Side-chain swaps in an antibody Fv against a Flavobacteriaceae XRE-family regulator

Target sequence: MFFVDFCSMSRTRKNPIPEIVVLFGKRIKELRLERKMSQMDVGAALGIDRENIRKYEKGLQEPKLSTIIKFAELFEVDFEKLVSNS

Starting Fv: VH: QVQLVQSGAEVKKPGASVKVSCRASGYNFDVHAISWVRQAPGQGLEWMGWILPGEGVTDYSQKLQGRVTMTTDTSTNTVYMELRTLQSDDTAVYYCARTGGNTRPGNRDRGLAVWGQGTTVTVSS VL: DVVMTQSPLSLPVTLGQPASISCRSSQSLLDSRGNNYLNWFQQGPGQSPRRLIYKASNRDSGVPDRFSGSGSGTDFTLKISRVEAEDVGVYYCMQDLGSRDTFGGGTKVEIK

Backbone model:
Amino acid sequence: MFFVDFCSMSRTRKNPIPEIVVLFGKRIKELRLERKMSQMDVGAALGIDRENIRKYEKGLQEPKLSTIIKFAELFEVDFEKLVSNS
Amino acid sequence: QVQLVQSGAEVKKPGASVKVSCRASGYNFDVHAISWVRQAPGQGLEWMGWILPGEGVTDYSQKLQGRVTMTTDTSTNTVYMELRTLQSDDTAVYYCARTGGNTRPGNRDRGLAVWGQGTTVTVSS
Amino acid sequence: DVVMTQSPLSLPVTLGQPASISCRSSQSLLDSRGNNYLNWFQQGPGQSPRRLIYKASNRDSGVPDRFSGSGSGTDFTLKISRVEAEDVGVYYCMQDLGSRDTFGGGTKVEIK
């Protein structure tokens, strides 16, 4: 019935989802689709499960610093492109 | 070995639709995008769009937006390209092509690395 | 859309001599990391296209080393150091900078 039972730890926060986490997710999705890459392709390249790629893109999981660096390297963009507020 | 095998030639009347298939093998079908490119007789190559098979995400050329639809059947590793409201200038050889080779940091390849054999579509009254 | 312009449209060459094909884009294909998103394809008579070069200068597997790509930004060149009979056909450049690709108009290489 409700599809979010296994995602409940990430579906509701006591605090609002940080804007930078949402922006990060949008940016990696845009960069991925610009490159015609699937979430599975990105996951295989980074050693990250596809479900976690999906969560990052939706803003449901805040990435570690090391994870952000992996995305920047994969997409061949500067770190600032992924984490700036603009 | 990566292979893309397309359906056979089609002859259509103006106003009809055509649906060309592209069966992929030799790799994980859900991972790599499939693009479609066409070539009218005596003309150059024209990019039509792409689909990510597992997600169903597409992007189409501006010229063909609204007339083209790409779909997949993951049980048969097959991509379909449907072009509607055919006219005589849609007569062409239609190719599917897989984007990219192996992806790794610092050496990404997003071009059209592997091509199908082509499908001739003829639109005549 | 990014417009890709090739020249010449037709290139008659003598066997064993070099050939050079130009491709220009309406906007830079260079990213901040120094990658140029430009591909070269070869299409022999009655055949499917075959990729020769990706990212401006990287030769695909199985492509003879007489083919080389160069250029940056908006101006790119494909060179064939010594043309062979099997090199006849039409050559296309293609940009893949964003999600929507565009091809050049093609250059027909023939033996004169």
């Amino acid at each position: 019935m409700f599809f979010v039972d296994f995602c409940s730890m990430s579906r509701t926060r006591k605090n609002p989802i940080p804007e930078i986490v949402v922006l990060f997710g949008k940016r990696i999705k845009e960069l991925r689709l610009e490159r015609k890459m699937s979430q599975m392709d990105v996951g295989a390249a980074l050693g990250i499960d596809r479900e976690n790629i999906r969560k990052y893109e939706k803003g449901l999981q805040e990435p570690k610093l090391s994870t952000i660096i992996k995305f920047a390297e994969l997409f061949e963009v500067d770190f600032e492109k992924l984490v700036s507020n603009s | 070995q990566v292979q893309l095998v397309q359906s056979g030639a089609e002859v259509k009347k103006p106003g009809a639709s055509v649906k060309v298939s592209c069966r992929a093998s030799g790799y994980n079908f859900d991972v790599h995008a499939i693009s479609w490119v066409r070539q009218a007789p005596g003309q150059g190559l024209e990019w039509m769009g792409w689909i990510l098979p597992g997600e169903g995400v597409t992007d189409y050329s501006q010229k063909l937006q609204g007339r083209v639809t790409m779909t997949t059947d993951t049980s048969t590793n097959t991509v379909y390209m449907e072009l509607r409201t055919l006219q005589s200038d849609d007569t062409a050889v239609y190719y599917c092509a897989r984007t990219g080779g192996n992806t790794r940091p610092g050496n990404r390849d997003r071009g059209l690395a592997v091509w199908g054999q082509g499908t001739t579509v003829t639109v005549s009254s | 859309d990014v417009v890709m312009t090739q020249s010449p449209l037709s290139l008659p060459v003598t066997l064993g001599q070099p050939a050079s094909i130009s491709c220009r884009s309406s906007q830079s294909l260079l990213d901040s990391r120094g990658n140029n998103y430009l591909n070269w394809f070869q299409q022999g008579p009655g055949q499917s296209p075959r990729r020769l070069i990706y990212k401006a200068s990287n030769r695909d597997s199985g492509v003879p080393d007489r083919f080389s790509g160069s250029g940056s930004g908006t101006d790119f060149t494909l060179k064939i150091s010594r043309v062979e009979a099997e090199d006849v056909g039409v050559y296309y450049c293609m940009q893949d900078l964003g999600s929507r690709d565009t091809f050049g108009g093609g250059t027909k290489v023939e033996i004169k």

The target is a DNA-binding transcriptional regulator with an XRE-family helix-turn-helix domain. The site spans two stretches of helix and loop, roughly Leu31 to Ala45 and Ala72 to Asp78, with basic residues in the first and acidic ones in both.

Antibody residues always carry VH or VL, the others are the target's, and numbering is sequential along each chain. All structures and binding outcomes here come from computation rather than experiment.

Trial 1 is VH R108D + VL R33M. VH Arg108 touches Met37 and Leu74 near the like-charged Arg35, while VL Arg33 lies against Glu76 and hydrogen-bonds to the Val77 backbone. Relative to the start, the pair is predicted to be damaging. VH Asp108 gains a salt bridge to Arg35, but methionine cannot keep the Val77 bond, and VH Val31 loses its bond to Ser38. Those losses may outweigh the gain.

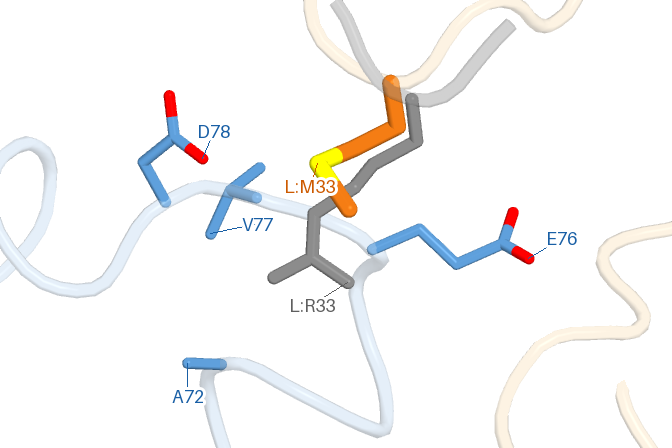
VL R33M near Glu76 and Val77, with the old side chain gray, the new one orange and target residues blue. The close-ups each come from a single predicted structure, whose polar contacts are dashed; the text goes by what most predictions agree on, which may be fewer bonds.

Trial 2 makes VH L52I + VH P105G on the starting design. VH Leu52 rests on Lys36, Met37 and Ser38; VH Pro105 has no lasting contact. This is predicted to be advantageous and becomes the best design so far. VH Ile52 keeps Lys36 and Ser38, VH Ala33 now meets Lys36, and the glycine stays clear. A better fit around Lys36 or a freer loop could be responsible.

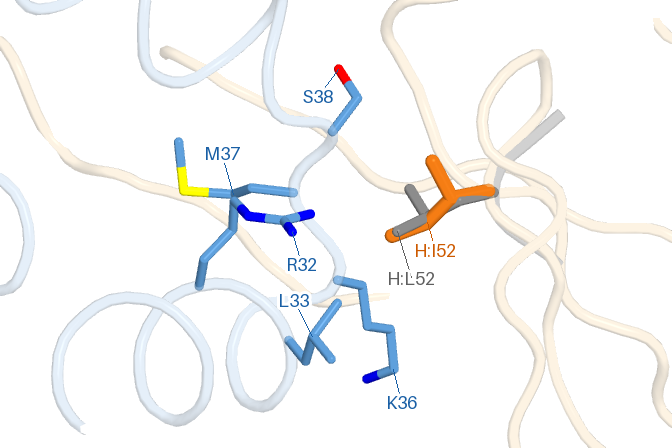
VH L52I beside Lys36, Met37 and Ser38.

Trial 3 tries VH W50E + VH V57F. Both old residues touch Leu33, and the tryptophan also covers Lys36. The swaps are predicted to be damaging and are dropped. VH Glu50 forms a salt bridge with Lys36 and VH Phe57 meets Leu33, but the Fv shifts, separating VH Val31 from Ser38, Met40 and Asp41. An extra charge pair may be a poor substitute for broad aromatic packing.

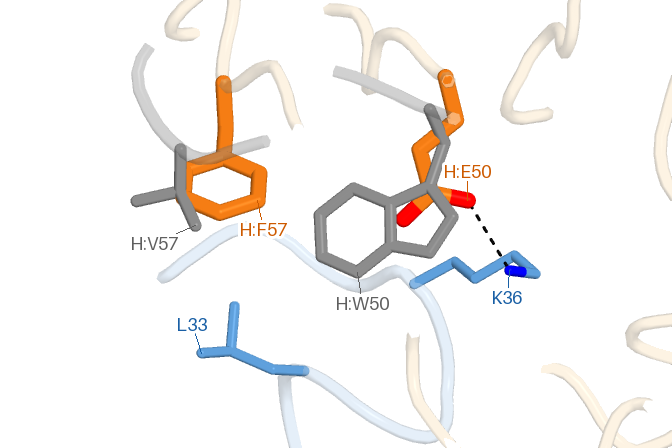
VH W50E + VH V57F with Leu33 and Lys36.

In trial 4, VH N28Y + VL G98W, the asparagine only grazes Met40, and the glycine brushes Glu34 and Lys36. The result is predicted to be severely damaging, and neither swap stays. VH Tyr28 finds no stable partner, while VL Trp98 leans on Glu34. These contacts do not explain so large a drop.

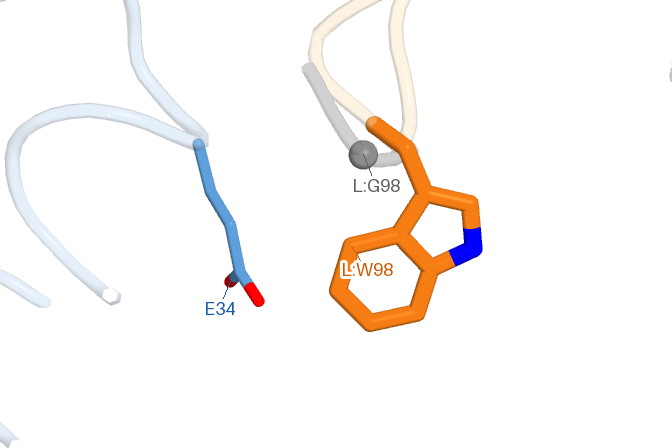
VL G98W next to Glu34.

Trial 5 combines VH I52M + VH G106S, replacing the isoleucine on Lys36 and Ser38 and a glycine without regular contact. Predicted to be strongly damaging, the pair is discarded. The methionine adds Met37 and the serine adds nothing, while VH Val31 loses its Ser38 bond and VH Arg108 its bridge to Asp41. The longer side chain may unsettle its neighbors.

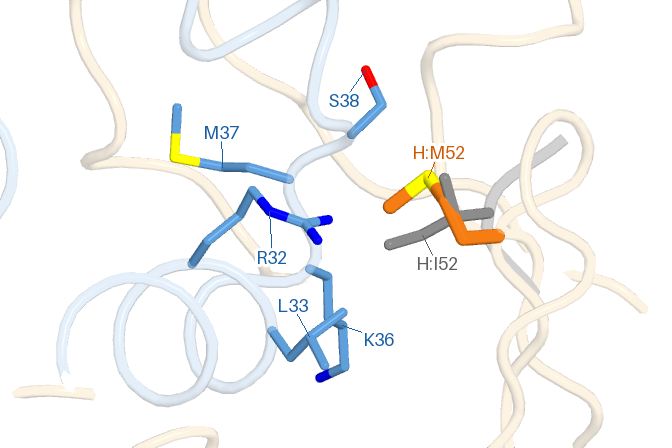
VH I52M alongside Lys36, Met37 and Ser38.

Trial 6 is VH R110Y + VL R33K. VH Arg110 lies against Arg35 despite their shared charge, and VL Arg33 holds Glu76 and Val77. The change is predicted to be severely damaging and is not kept. Neither new residue can be placed reliably, so no contacts are available to explain it.

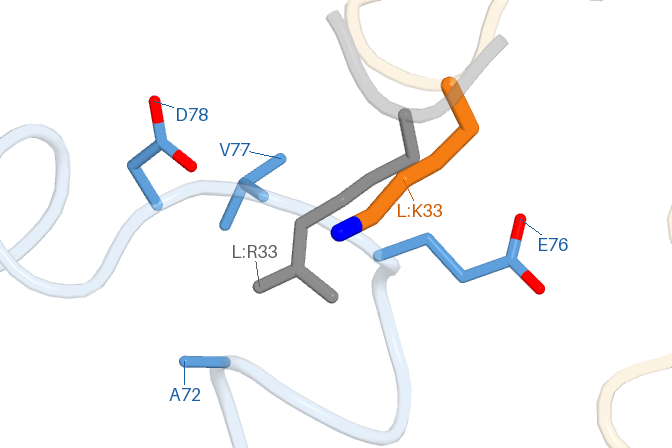
VL R33K with Glu76, Val77 and Asp78.

Trial 7 brings VH V57T + VL S32D. The valine touches Leu33, and the serine just reaches Glu76 and Asp78. Together they are predicted to be advantageous, and both carry forward. The Fv repositions, with VH Thr57 on Ser38 and VH Glu55 bonded to the Met40 backbone. VL Asp32 sits near the like-charged Asp78, so the benefit plausibly comes from the threonine or the new pose.

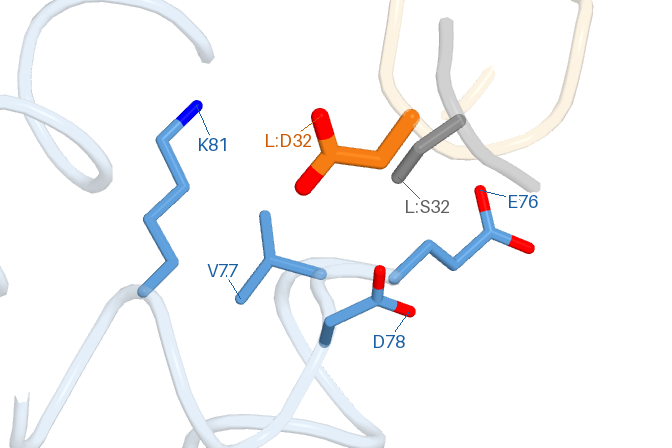
VL S32D near Glu76, Asp78 and Lys81.

Trial 8 tests VH I52L + VL D31Y. VH Ile52 now touches Lys36, Met37 and Ser38, whereas VL Asp31 has no consistent partner. This is predicted to be damaging, leaving trial 7 as the best design so far. The leucine keeps the same neighbors, and VL Tyr31 meets Leu31 and Val77 and hydrogen-bonds to Glu34. Nothing in those contacts accounts for the decline.

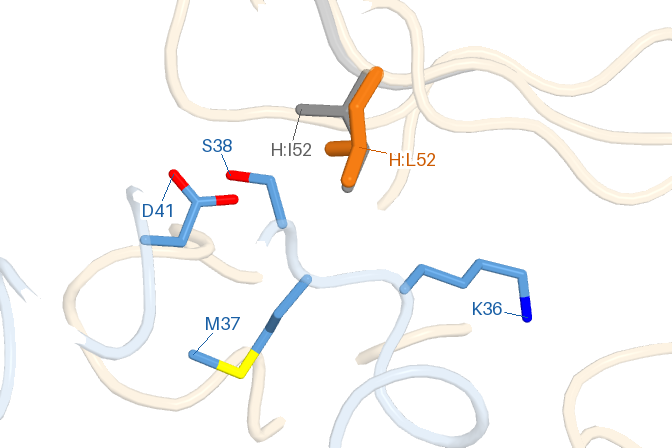
VH I52L with Lys36, Met37, Ser38 and Asp41.

Trial 9, VH I52L + VH R108N, replaces that same isoleucine and an arginine now bonded to Glu76 and the Leu74 backbone. It is predicted to be heavily damaging and is set aside. VH Leu52 loses Ser38, and VH Asn108 merely rests on Arg35. A short, neutral amide probably cannot replace arginine's reach and charge.

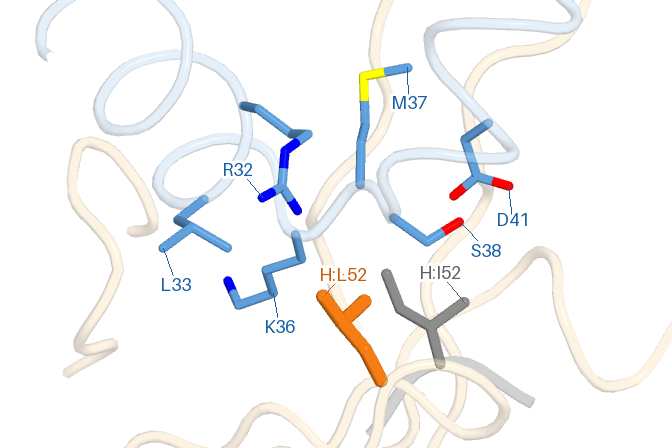
VH I52L amid Arg32, Leu33, Lys36, Met37 and Ser38.

Trial 10 makes VH T103I + VH N107D. The threonine hydrogen-bonds to Asp41, and the asparagine to the Arg35 backbone. These swaps are predicted to be severely damaging and are dropped. The pose moves and both positions disengage, probably because neither new side chain can donate a hydrogen bond.

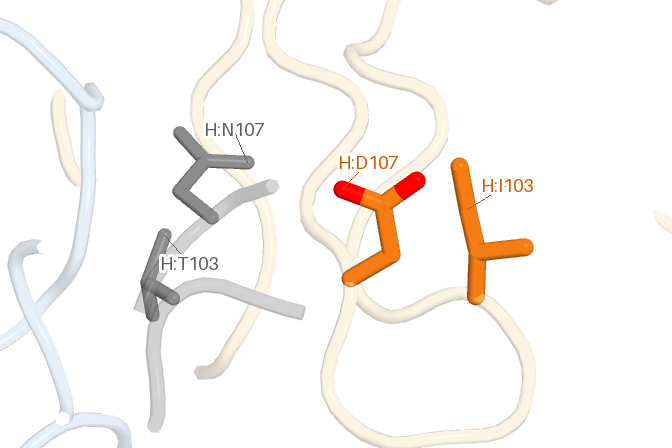
VH T103I + VH N107D, with the old binder superimposed on the new pose.

Trial 11 is VH T57Y + VH R104G. VH Thr57 touches Ser38, while VH Arg104 meets Ala44 and forms a salt bridge with Asp41. The pair is predicted to be damaging, so trial 7 stands. In a shifted pose, the tyrosine reaches Leu33, the glycine has no firm contact, and VH Ile52 leaves Lys36 and Met37. Both the lost bridge and the tyrosine's bulk could contribute.

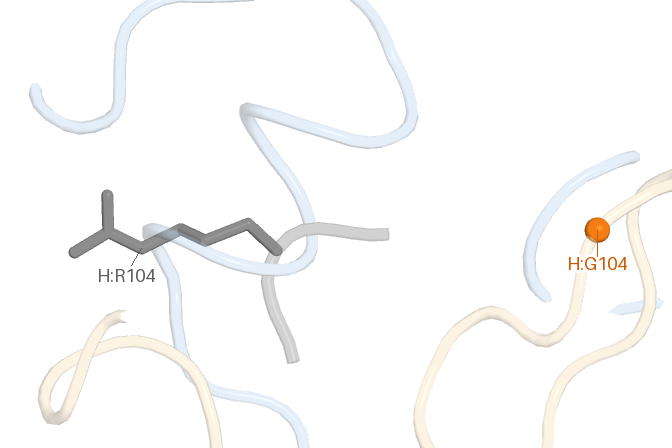
VH R104G, with the old binder overlaid on the new pose.

Trial 12 tries VL D31Y + VL D32S. The first aspartate has no lasting contact, and the second lies near Asp78. This is predicted to be advantageous and becomes the best design so far. As the pose adjusts, VL Tyr31 hydrogen-bonds to Arg35 and lies against it and Glu76, VL Ser32 bonds to the Glu76 backbone, and VH Asp30 and VH Val31 engage Ser38. Shedding negative charge beside an acidic loop likely helps. The same tyrosine appeared in trial 8, so any benefit from it seems to depend on context.

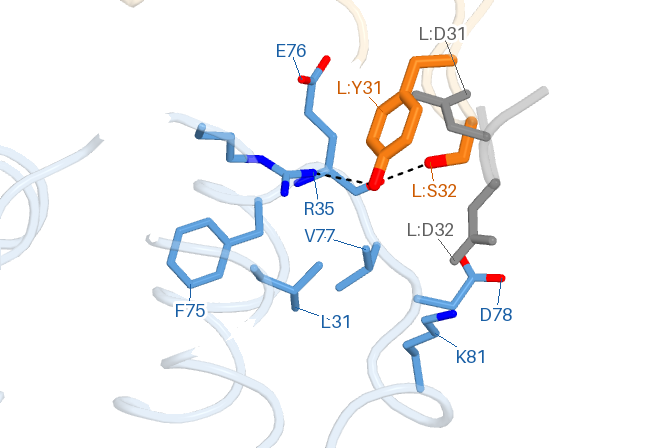
VL D31Y + VL D32S beside Arg35, Glu76 and Asp78.

Trial 13 combines VH I52V + VH R110L. The isoleucine covers Lys36 through Ser38; the arginine touches Arg35 and now bridges to Glu76. Predicted to be strongly damaging, the swaps are discarded. Both new residues retain the packing partners, but the Glu76 bridge disappears, as does a backbone bond between VL Ser99 and Glu34. That bridge may be worth more than relief from repulsion by Arg35.

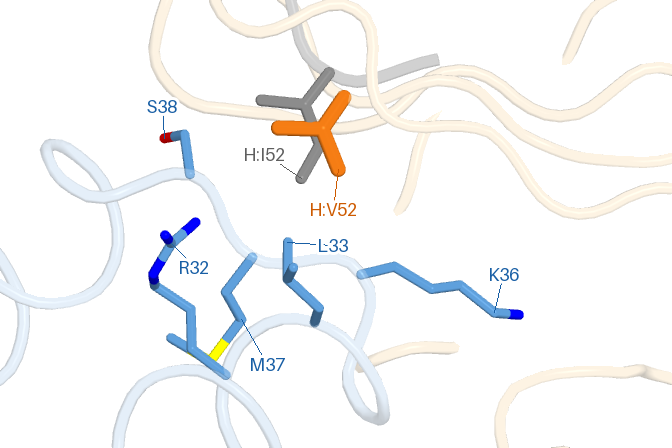
VH I52V near Lys36, Met37 and Ser38.

In trial 14, VH T57L + VH T99D, the threonines touch Leu33 and Lys36, respectively. The outcome is predicted to be severely damaging, and neither swap stays. VH Leu57 keeps Leu33 and VH Asp99 bridges to Lys36, but VH Ala33 loses Lys36 and VH Arg108 loses its Asp41 bridge. Burying another carboxylate may cost more than the new pairing returns.

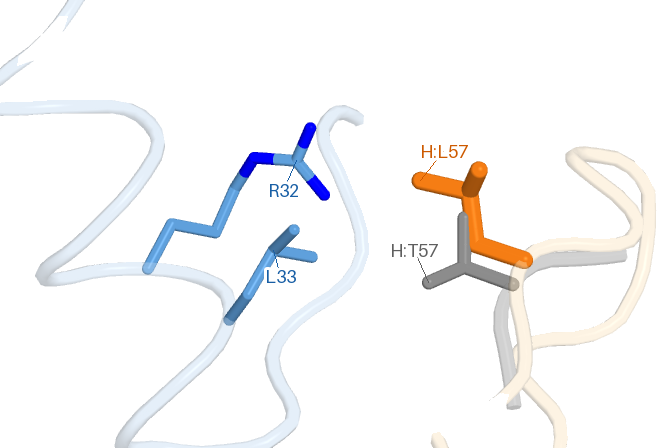
VH T57L next to Arg32 and Leu33.

Trial 15 is VL S32R + VL G98S. VL Ser32 bonds to the Glu76 backbone, and the backbone of VL Gly98 bonds to Lys36. The pair is predicted to be damaging and is dropped. VL Arg32 lies against Glu76 and Val77, but both hydrogen bonds vanish and VL Tyr31 stops packing against Arg35, which suggests that small residues fit better here.

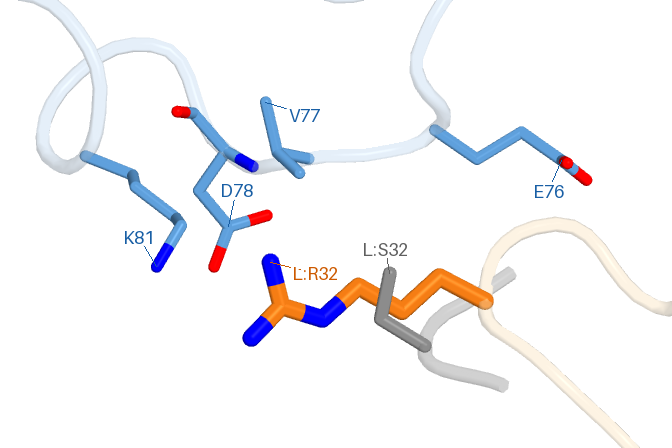
VL S32R with Glu76, Val77 and Asp78.

The overall best is the trial 12 design, carrying VH L52I + VH V57T + VH P105G + VL D31Y, with VL Ser32 restored. It is predicted to be far better than the start, and its interface is modelled with confidence.

Final Fv: VH: QVQLVQSGAEVKKPGASVKVSCRASGYNFDVHAISWVRQAPGQGLEWMGWIIPGEGTTDYSQKLQGRVTMTTDTSTNTVYMELRTLQSDDTAVYYCARTGGNTRGGNRDRGLAVWGQGTTVTVSS VL: DVVMTQSPLSLPVTLGQPASISCRSSQSLLYSRGNNYLNWFQQGPGQSPRRLIYKASNRDSGVPDRFSGSGSGTDFTLKISRVEAEDVGVYYCMQDLGSRDTFGGGTKVEIK

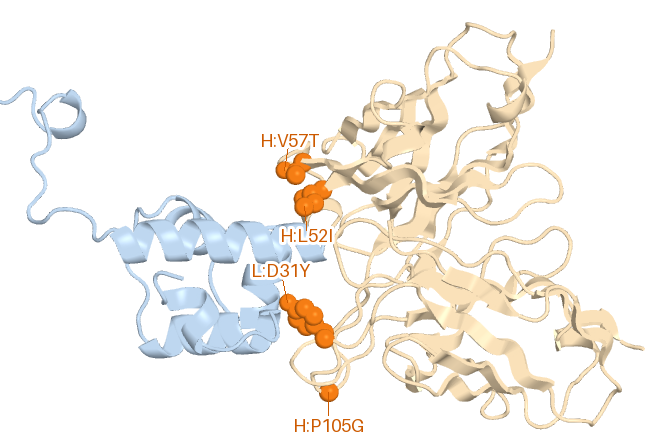
The final complex, with the target pale blue, the binder pale orange and side chains that differ from the start as orange spheres.

Every trial paired two swaps, so preferences at single positions remain inferences. The predictions favor surrounding Lys36 with aromatic VH Trp50, branched VH Ile52 and small, neutral VH Ala33 and VH Thr99, while VL Asp101 supplies the countercharge and VL Gly98 a backbone bond. Nearby, they favor compact, polar VH Thr57 and backbone bonds from VH Asp30 and VH Val31 to Ser38.

Around Glu76 and Val77, they favor hydrogen-bond donors and positive charge: VL Tyr31, VL Ser32, VL Arg33, VL Asn35, VL Tyr37 and VH Arg110. VH Arg108 provides a similar partner for Asp41. They disfavor replacing these arginines, adding acids around Lys36, enlarging VH position 57 or VL position 98, and trading established hydrogen bonds for extra packing.